# Edits to a nanobody against an ApeI dehydratase-like protein

Target, an ApeI dehydratase-like domain-containing protein from Desulfobacterales: MQEINKSMYDLSESPEGNITARFIFPPDFSGFKGHFPGRPVLPGVCKIQAVIAMIEKWHKKNVCLMEISMAKFFAPVCDNQEIIISSGKLDKVSDGTKIRASVTSGGKKIAELQLKLSVR

Starting nanobody, numbered sequentially along the chain: QVQLVESGGGLVQAGGSLRLSCAASGRTDDILVMGWFRQAPGKEREIVGAIYWGVGSAYYADSVRGRVTISRDYAQNTVYLQMNSLKPEDTAVYYCAAGDTPFSSAITKPEKYEYWGQGTQVTVSS

Modelled complex:
């Protein structure tokens, strides 16, 4: 989680009230290790972790992943490729919040996620 | 417990150049943003520019855009401010600052930075 935070920048709120941030993962990011030799591709789990890291930083709270209700991955993400993550906010419900998130790069869809998150 | 030490200030003629350095030490793992601020006599502290530590992307204030460059040496925990085409109005104490708030709305605000150096004087003579 700490390493992912270093890849995050321009954290802000959209006019629609969503949380947005940009990410660039450097070639030595640990998530590329073994995935794949000669062609770094960001694992799908790292995209989910990035959404969670963004939400944690926005709310200044630790967050647990309770459920992945949907995860669709449309395109790979390489090292040094900028992505934009957009997600909903945590609500006030104590028993977990369903969050929709999207990952895009250069206007193209990279991933769509539905997660259930709780505050620790 | 992060300590920031600026260096490289001094007296320079108008049109000249100067490179400031800021070395960070201590528990630097949580630093996400480093900023350069300046304060001229009788004025409030203002942003010069900031860098997102991990990604290397930088923001520059309009008053200095095109004349300054922020870079970092990640291995030595050091950020640099290269200033070119210096003007007398650039005379100020320059401060290095560090924080953990990667918000675009926060990187220009001094109150959003937790750690500060003691400053280095830059004087630009006509």
């Amino acid at each position: 989680m700490q390493e992912i935070n270093k890849s995050m920048y321009d954290l802000s709120e959209s006019p629609e009230g969503n949380i947005t941030a940009r990410f660039i993962f450097p070639p030595d990011f640990s998530g590329f290790k073994g995935h794949f030799p000669g062609r770094p591709v960001l694992p799908g789990v790292c995209k989910i972790q990035a959404v969670i890291a963004m939400i944690e930083k926005w709310h200044k709270k630790n967050v647990c992943l309770m459920e992945i209700s949907m995860a669709k991955f449309f395109a790979p993400v390489c090292d040094n490729q900028e992505i934009i993550i957009s997600s909903g906010k945590l609500d006030k419900v104590s028993d977990g919040t369903k969050i929709r998130a999207s990952v895009t790069s250069g206007g193209k869809k990279i991933a769509e996620l539905q997660l259930k998150l709780s505050v620790r | 417990q992060v300590q920031l030490v600026e260096s490289g200030g001094g007296l320079v003629q108008a049109g000249g150049s100067l490179r400031l350095s800021c070395a960070a030490s201590g528990r630097t793992d949580d630093i996400l943003v480093m900023g350069w601020f300046r304060q001229a006599p009788g004025k409030e502290r203002e942003i010069v520019g900031a860098i997102y530590w991990g990604v290397g992307s930088a923001y520059y204030a309009d008053s200095v855009r095109g004349r300054v460059t922020i870079s970092r040496d990640y291995a030595q925990n050091t950020v640099y401010l290269q200033m070119n085409s210096l003007k007398p109005e650039d005379t100020a104490v320059y401060y290095c600052a560090a924080g953990d708030t990667p918000f675009s709305s926060a990187i220009t605000k001094p109150e959003k930075y937790e750690y500060w150096g003691q400053g280095t004087q830059v004087t630009v003579s006509s």

All structures and effects on binding were predicted computationally rather than measured.

## Y52F

The first round edited Y52, in the binder's CDR2, which lay against target Y9. Compared with the starting design, Y52F was predicted to bind worse. The variant could not be placed reliably on the target, leaving its contacts unknown. Since phenylalanine lacks only tyrosine's hydroxyl, that group may have mattered.

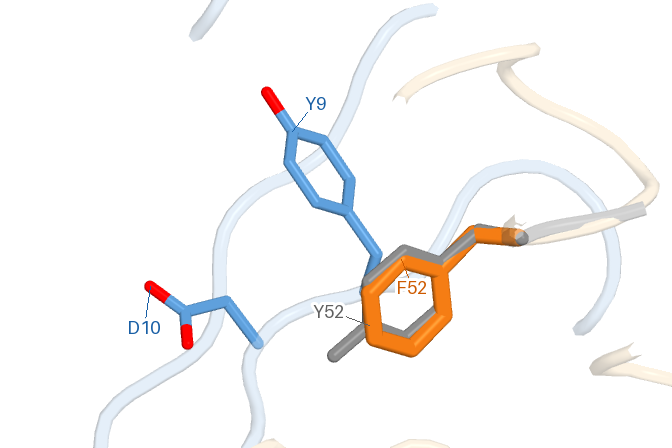
Y52F near target Y9 and D10, with the old side chain gray, the new one orange and target residues blue. Only one of the repeated predictions is pictured each time, with dashes for its possible hydrogen bonds; the discussion ignores those that don't recur across predictions.

## L32Y/F103Y

Binder L32, in CDR1, touched the target's helical residues N5 and K6, while F103, in CDR3, touched target L11, K57 and W58. With L32Y/F103Y present, the hold on the target was expected to loosen. No dependable binding geometry emerged. Both edits added bulk and a hydroxyl to nonpolar side chains, but their effects could not be separated.

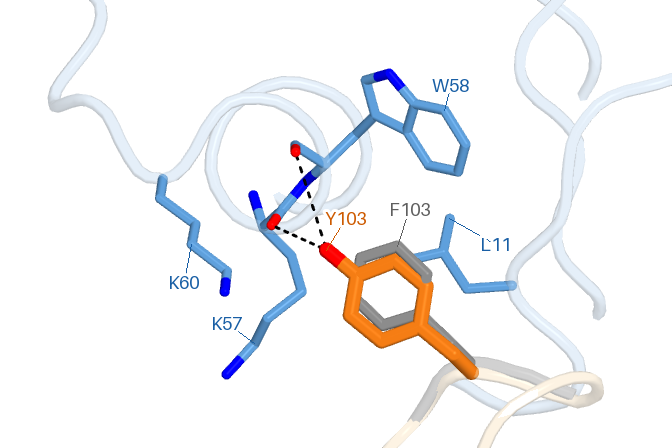
F103Y with target L11, K57, W58 and K60.

## Y52Q

Glutamine replaced binder Y52, whose ring rested on target Y9. The Y52Q variant showed poorer predicted binding, and its position on the target was uncertain. Glutamine can form hydrogen bonds but has no ring, so polarity alone apparently could not substitute for tyrosine.

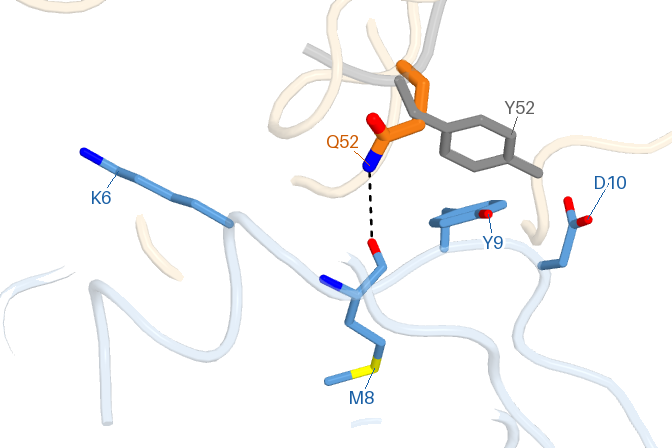
Y52Q beside target K6, M8, Y9 and D10.

## S57R

Binder S57, a small CDR2 residue that also touched target Y9, became arginine. The S57R variant was kept, as it was predicted to bind better. R57 contacted the same tyrosine and gained no new partner. Its long chain and flat, charged tip may have covered the aromatic ring more fully than serine could.

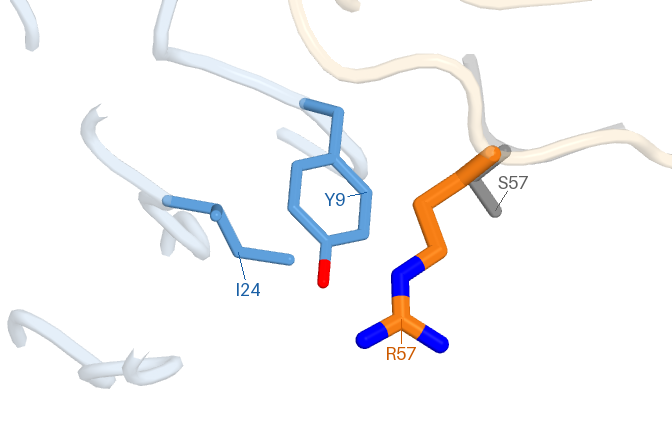
S57R with target Y9 and I24.

## Y52M/S104Y

In the best design so far, now carrying S57R, binder Y52 touched target Y9 and hydrogen-bonded to D10. Binder S104, in CDR3, formed a hydrogen bond between its backbone and that of target L11. The model suggested that Y52M/S104Y greatly hindered recognition of the target, and it gave no trustworthy arrangement of the complex. Methionine removed both the ring and the hydroxyl at 52, although the added bulk at 104 could also have been responsible.

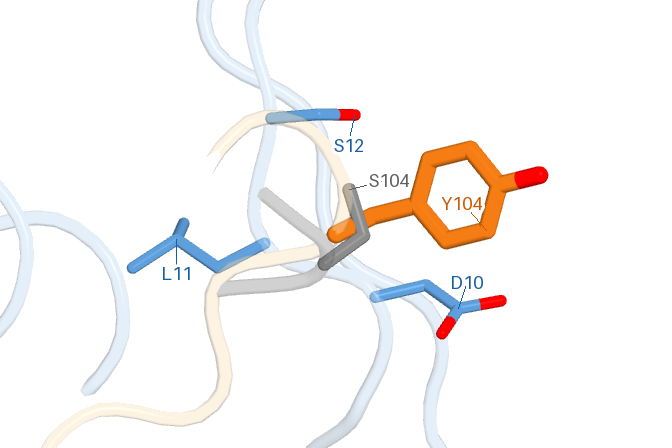
S104Y near target D10, L11 and S12.

## V55E

Binder V55, in CDR2, sat against target S7 and Y9. Relative to the best design so far, V55E was predicted to bind far worse. The variant's placement was too uncertain to assign contacts. A plausible cost was the partial removal of a carboxylate from water at a site previously filled by a small nonpolar group.

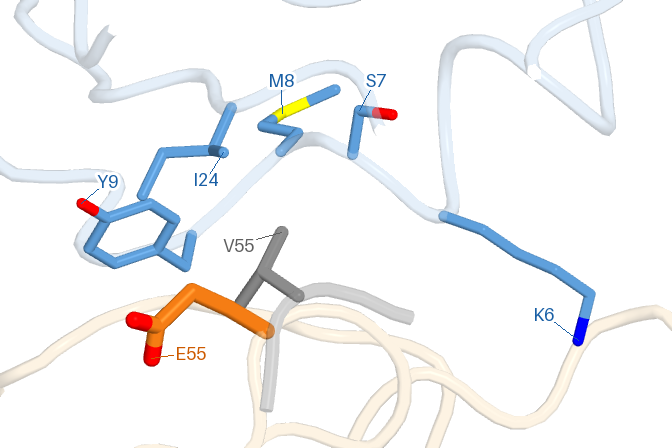
V55E among target K6, S7, M8, Y9 and I24.

## G54P/F103Y

Binder G54, in CDR2, only grazed target K6, and F103 lay against target L11, K57 and W58. Once G54P/F103Y was introduced, the modelled grip weakened. P54 made fuller contact with K6, while Y103 retained L11 and W58 and hydrogen-bonded to the backbone of K57. However, binder L32 lost target N5 and K6, and Y52 lost its bond to D10. These losses may have outweighed the gains, with either the rigid proline or the larger tyrosine shifting the loops.

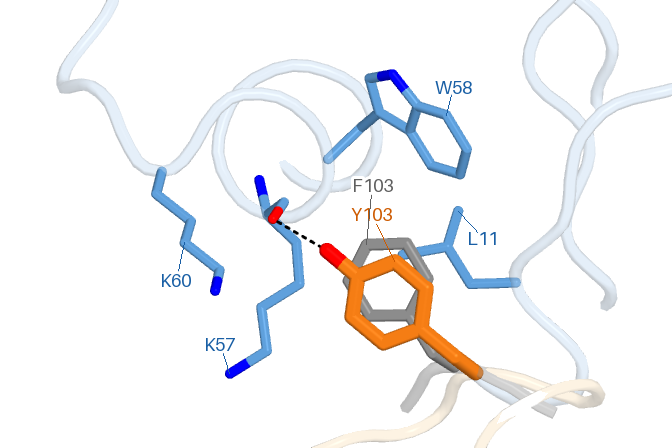
F103Y alongside target L11, K57, W58 and K60.

## F103I

Binder F103, still touching target L11, K57 and W58, was changed to isoleucine. The F103I variant showed much better predicted binding and was carried forward. I103 kept L11 and W58 but no longer touched K57, which now contacted binder L32 and formed a salt bridge with binder D100. Binder Y52 gained a hydrogen bond to the backbone of target D10, while P102 lost its contacts with M8 and L11 and its backbone bond to D10. The smaller, branched side chain probably fitted the hydrophobic patch while leaving room for neighbouring residues to settle around K57.

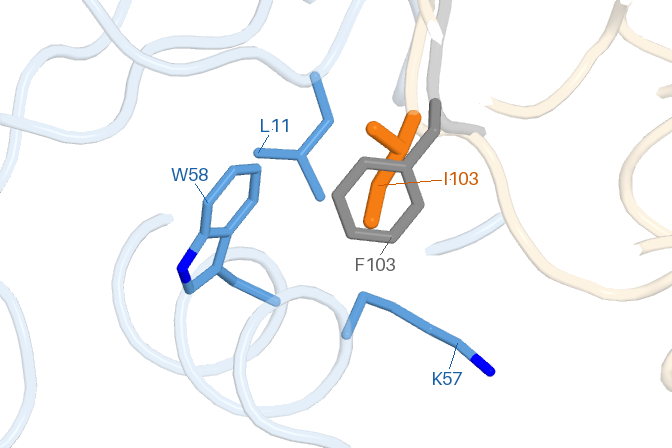
F103I with target L11, K57 and W58.

## S104R/I107L

Both edits fell in the binder's CDR3, where S104 bonded through its backbone to target L11 and I107 had no consistent partner. The S104R/I107L variant improved predicted binding and joined S57R and F103I in the best design so far.

R104 preserved the backbone bond and lay against target D10, whereas L107 still made no lasting contact. The backbones of binder D29 and I31 gained hydrogen bonds to target K6, and P102 regained M8. Y52 lost one bond to D10 but kept the bond to its backbone. A positive charge beside an aspartate could explain the gain, although no salt bridge was seen and neither edit was tested alone.

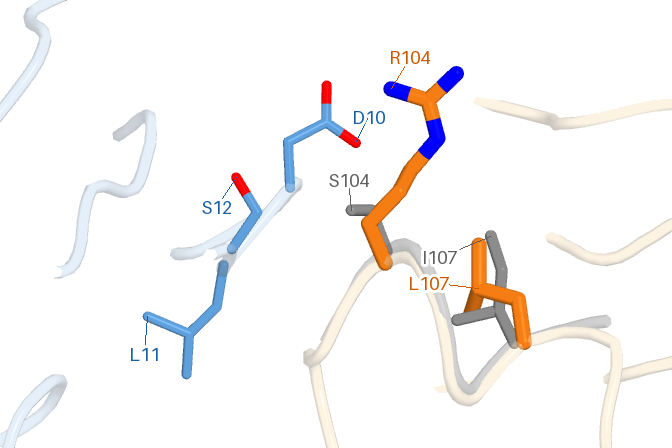
S104R/I107L with target D10, L11 and S12.

## L32Y

Binder L32 now touched target N5, K6 and K57. According to the model, L32Y severely impaired recognition. Y32 kept N5 and K57 and added a hydrogen bond to the N5 backbone, but it lost K6, as did the backbones of binder D29 and I31. The larger ring probably displaced CDR1, at a cost that the new bond did not repay.

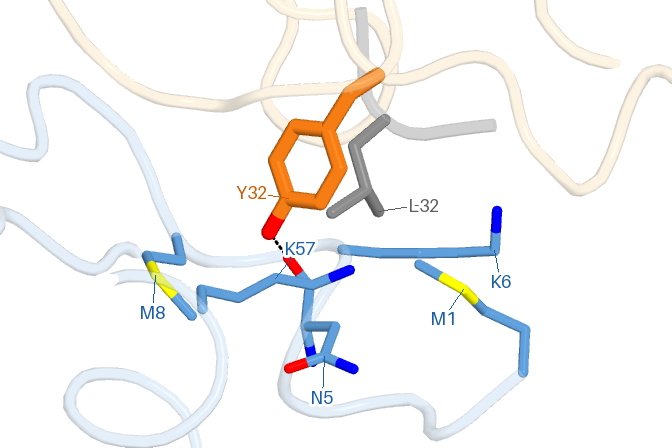
L32Y amid target M1, N5, K6, M8 and K57.

## Y52H

Histidine replaced binder Y52, which touched target Y9 and hydrogen-bonded to the D10 backbone. Against the best design so far, Y52H was predicted to bind much worse. H52 still contacted Y9, but the hydrogen bond disappeared. Although aromatic and polar, histidine probably lacked the reach to serve both partners.

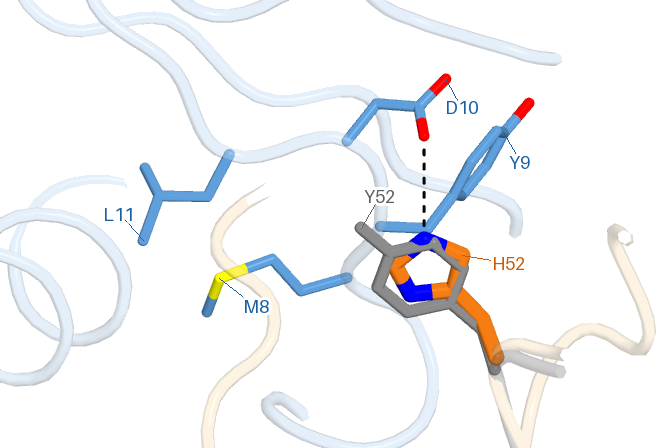
Y52H near target M8, Y9, D10 and L11.

## Y52W/P102G

Binder Y52 engaged target Y9 and the D10 backbone. Binder P102, in CDR3, rested against target M8, L11 and K57 and shared a backbone hydrogen bond with L11. With Y52W/P102G in place, the hold on the target was expected to loosen sharply.

W52 touched Y9 and D10 without the hydrogen bond, and G102 retained only its backbone bond. Binder I31 lost its bond to target K6, and L32 lost K6 and K57, while binder R57 gained a hydrogen bond to Y9 and a salt bridge with target E82. Tryptophan's bulk, the loss of proline's surface and rigidity, or both may have unsettled the fit.

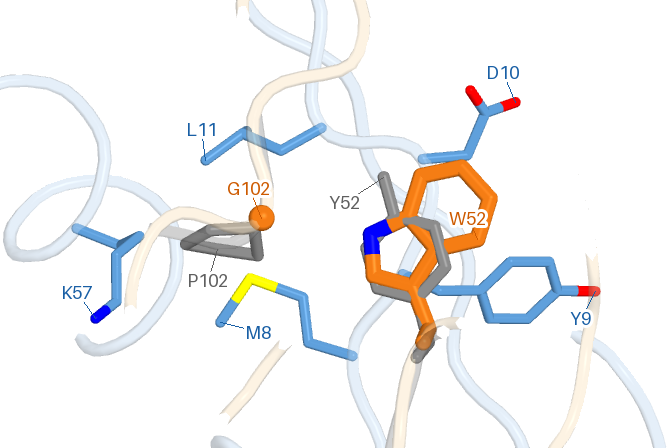
Y52W/P102G with target M8, Y9, D10, L11 and K57.

## D30Q

Binder D30, in CDR1, hydrogen-bonded to target Q2. The D30Q variant showed essentially unchanged predicted binding, and D30 was retained. Q30 merely brushed Q2, suggesting that the original bond contributed little, perhaps because water could satisfy these polar groups equally well.

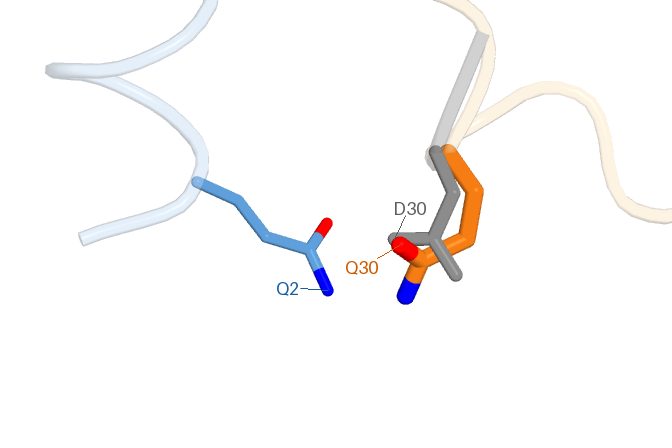
D30Q beside target Q2.

## D30W/Y52L

This round altered binder D30, bonded to target Q2, and Y52, which engaged target Y9 and the D10 backbone. The D30W/Y52L variant was dropped, with a large loss of predicted binding. W30 found no stable partner and L52 only skimmed M8 and Y9. Binder P102 lost M8 and L11, including the backbone bond, while binder Y59 and T101 formed hydrogen bonds to target D10 and K60, respectively. The earlier results at 52 made leucine the likelier cause, though tryptophan could have contributed.

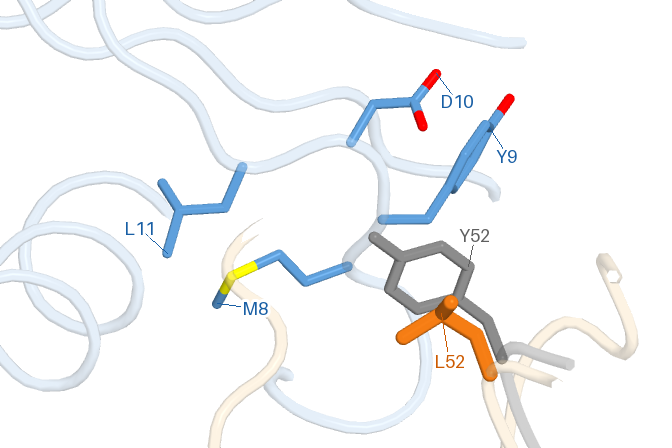
Y52L near target M8, Y9, D10 and L11.

## D30F/L32N

In the binder's CDR1, D30 bonded to target Q2 and L32 touched target N5, K6 and K57. The prediction indicated that D30F/L32N hindered recognition. F30 lay against Q2, but N32 lost K6 and made only marginal contact with N5 and K57. Polar asparagine probably matched the hydrocarbon portions of the lysines less well than leucine, although this edit was not isolated.

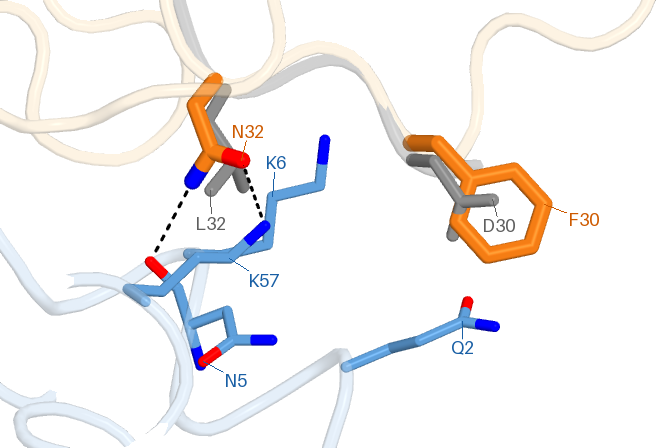
D30F/L32N with target Q2, N5, K6 and K57.

## V55E/I103M

Binder V55 contacted target S7 and Y9, and I103 contacted target L11 and W58. Compared with the best design so far, V55E/I103M was predicted to bind far worse. E55 kept Y9 but exchanged S7 for hydrophobic I24, while M103 kept isoleucine's partners. Binder R57 gained a salt bridge with target E82, but L32 lost target K57 and R104 lost D10. V55E had already fared badly alone, so a charge in nonpolar surroundings was a likely cause, and methionine's effect remained unresolved.

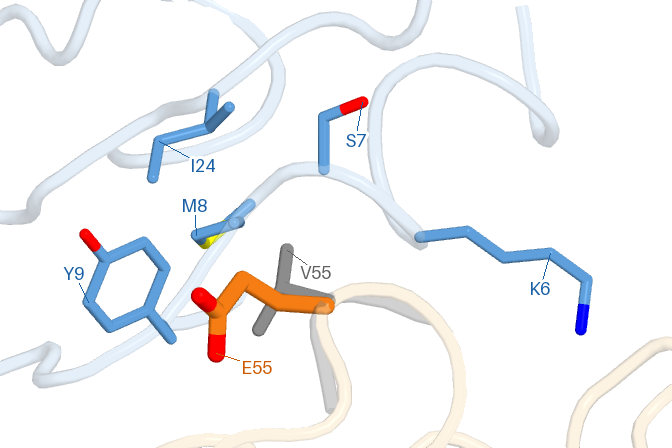
V55E with target K6, S7, M8, Y9 and I24.

## P102I/R104L

Binder P102 touched target M8, L11 and K57, R104 touched target D10, and both bonded to the L11 backbone. With P102I/R104L present, the computed hold slackened. The new residues preserved all these contacts. Binder Y52 gained a hydrogen bond to D10 and R57 a salt bridge with E82, while I31 lost its bond to target K6 and L32 lost target K57. This mixed exchange did not clearly explain the result, and the loss of proline's rigidity or arginine's charge may have mattered.

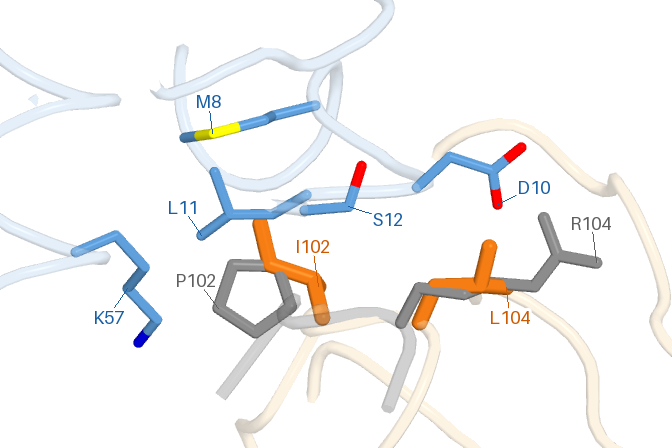
P102I/R104L alongside target M8, D10, L11, S12 and K57.

## R57L

Binder R57, which lay against target Y9, became leucine. The R57L variant showed poorer predicted binding. L57 still touched Y9, while binder P102 lost target M8 and T101 gained a hydrogen bond to target K60. Since arginine outperformed both serine and leucine, its length or charge probably offered more than simple contact with the ring.

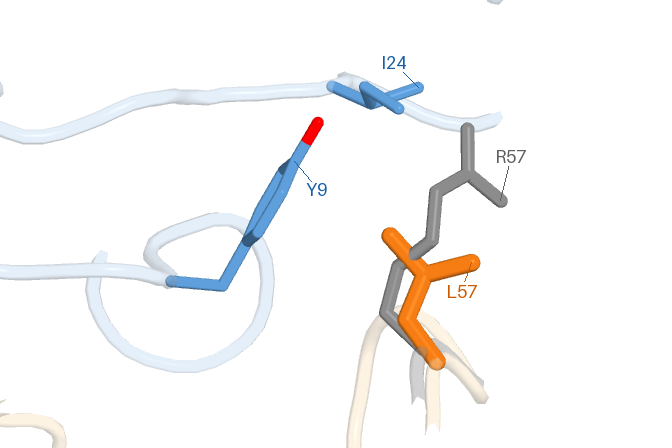
R57L with target Y9 and I24.

## The resulting design

The best design overall carried S57R/F103I/S104R/I107L. It was predicted to bind far better than the starting nanobody, with a confidently modelled interface.

Final sequence: QVQLVESGGGLVQAGGSLRLSCAASGRTDDILVMGWFRQAPGKEREIVGAIYWGVGRAYYADSVRGRVTISRDYAQNTVYLQMNSLKPEDTAVYYCAAGDTPIRSALTKPEKYEYWGQGTQVTVSS

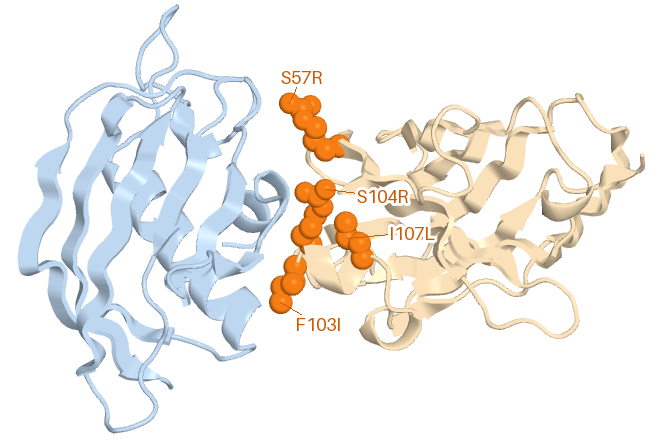
The whole final complex, with the target pale blue, the binder pale orange and side chains that differ from the start as orange spheres.

## What the target wants from a binder

The predictions favored a binder that followed the target from N5 to L11 and also reached the helical residues K57 and W58. Around target Y9, they favored tyrosine at binder position 52, with its ring against Y9 and a hydrogen bond to the D10 backbone. Every variant replacing it fared worse. Nearby, small nonpolar valine was preferred to glutamate at 55, and arginine to serine or leucine at 57.

In the binder's CDR3, the clearest gain came from compact, hydrophobic isoleucine in place of phenylalanine at 103, against target L11 and W58. Proline at 102 and arginine at 104 flanked it, both bonding to the L11 backbone, although support for these side chains came only from paired edits. In CDR1, the predictions favored leucine at 32, which touched target N5, K6 and K57 while the neighbouring binder backbone bonded to K6. Position 30 tolerated glutamine.

The predictions argued against replacing Y52, placing a negative charge at 55, and putting bulky or polar residues at 32. New hydrogen bonds and salt bridges appeared in several variants with weaker predicted binding, and gave little reason to keep an edit that disturbed the existing fit.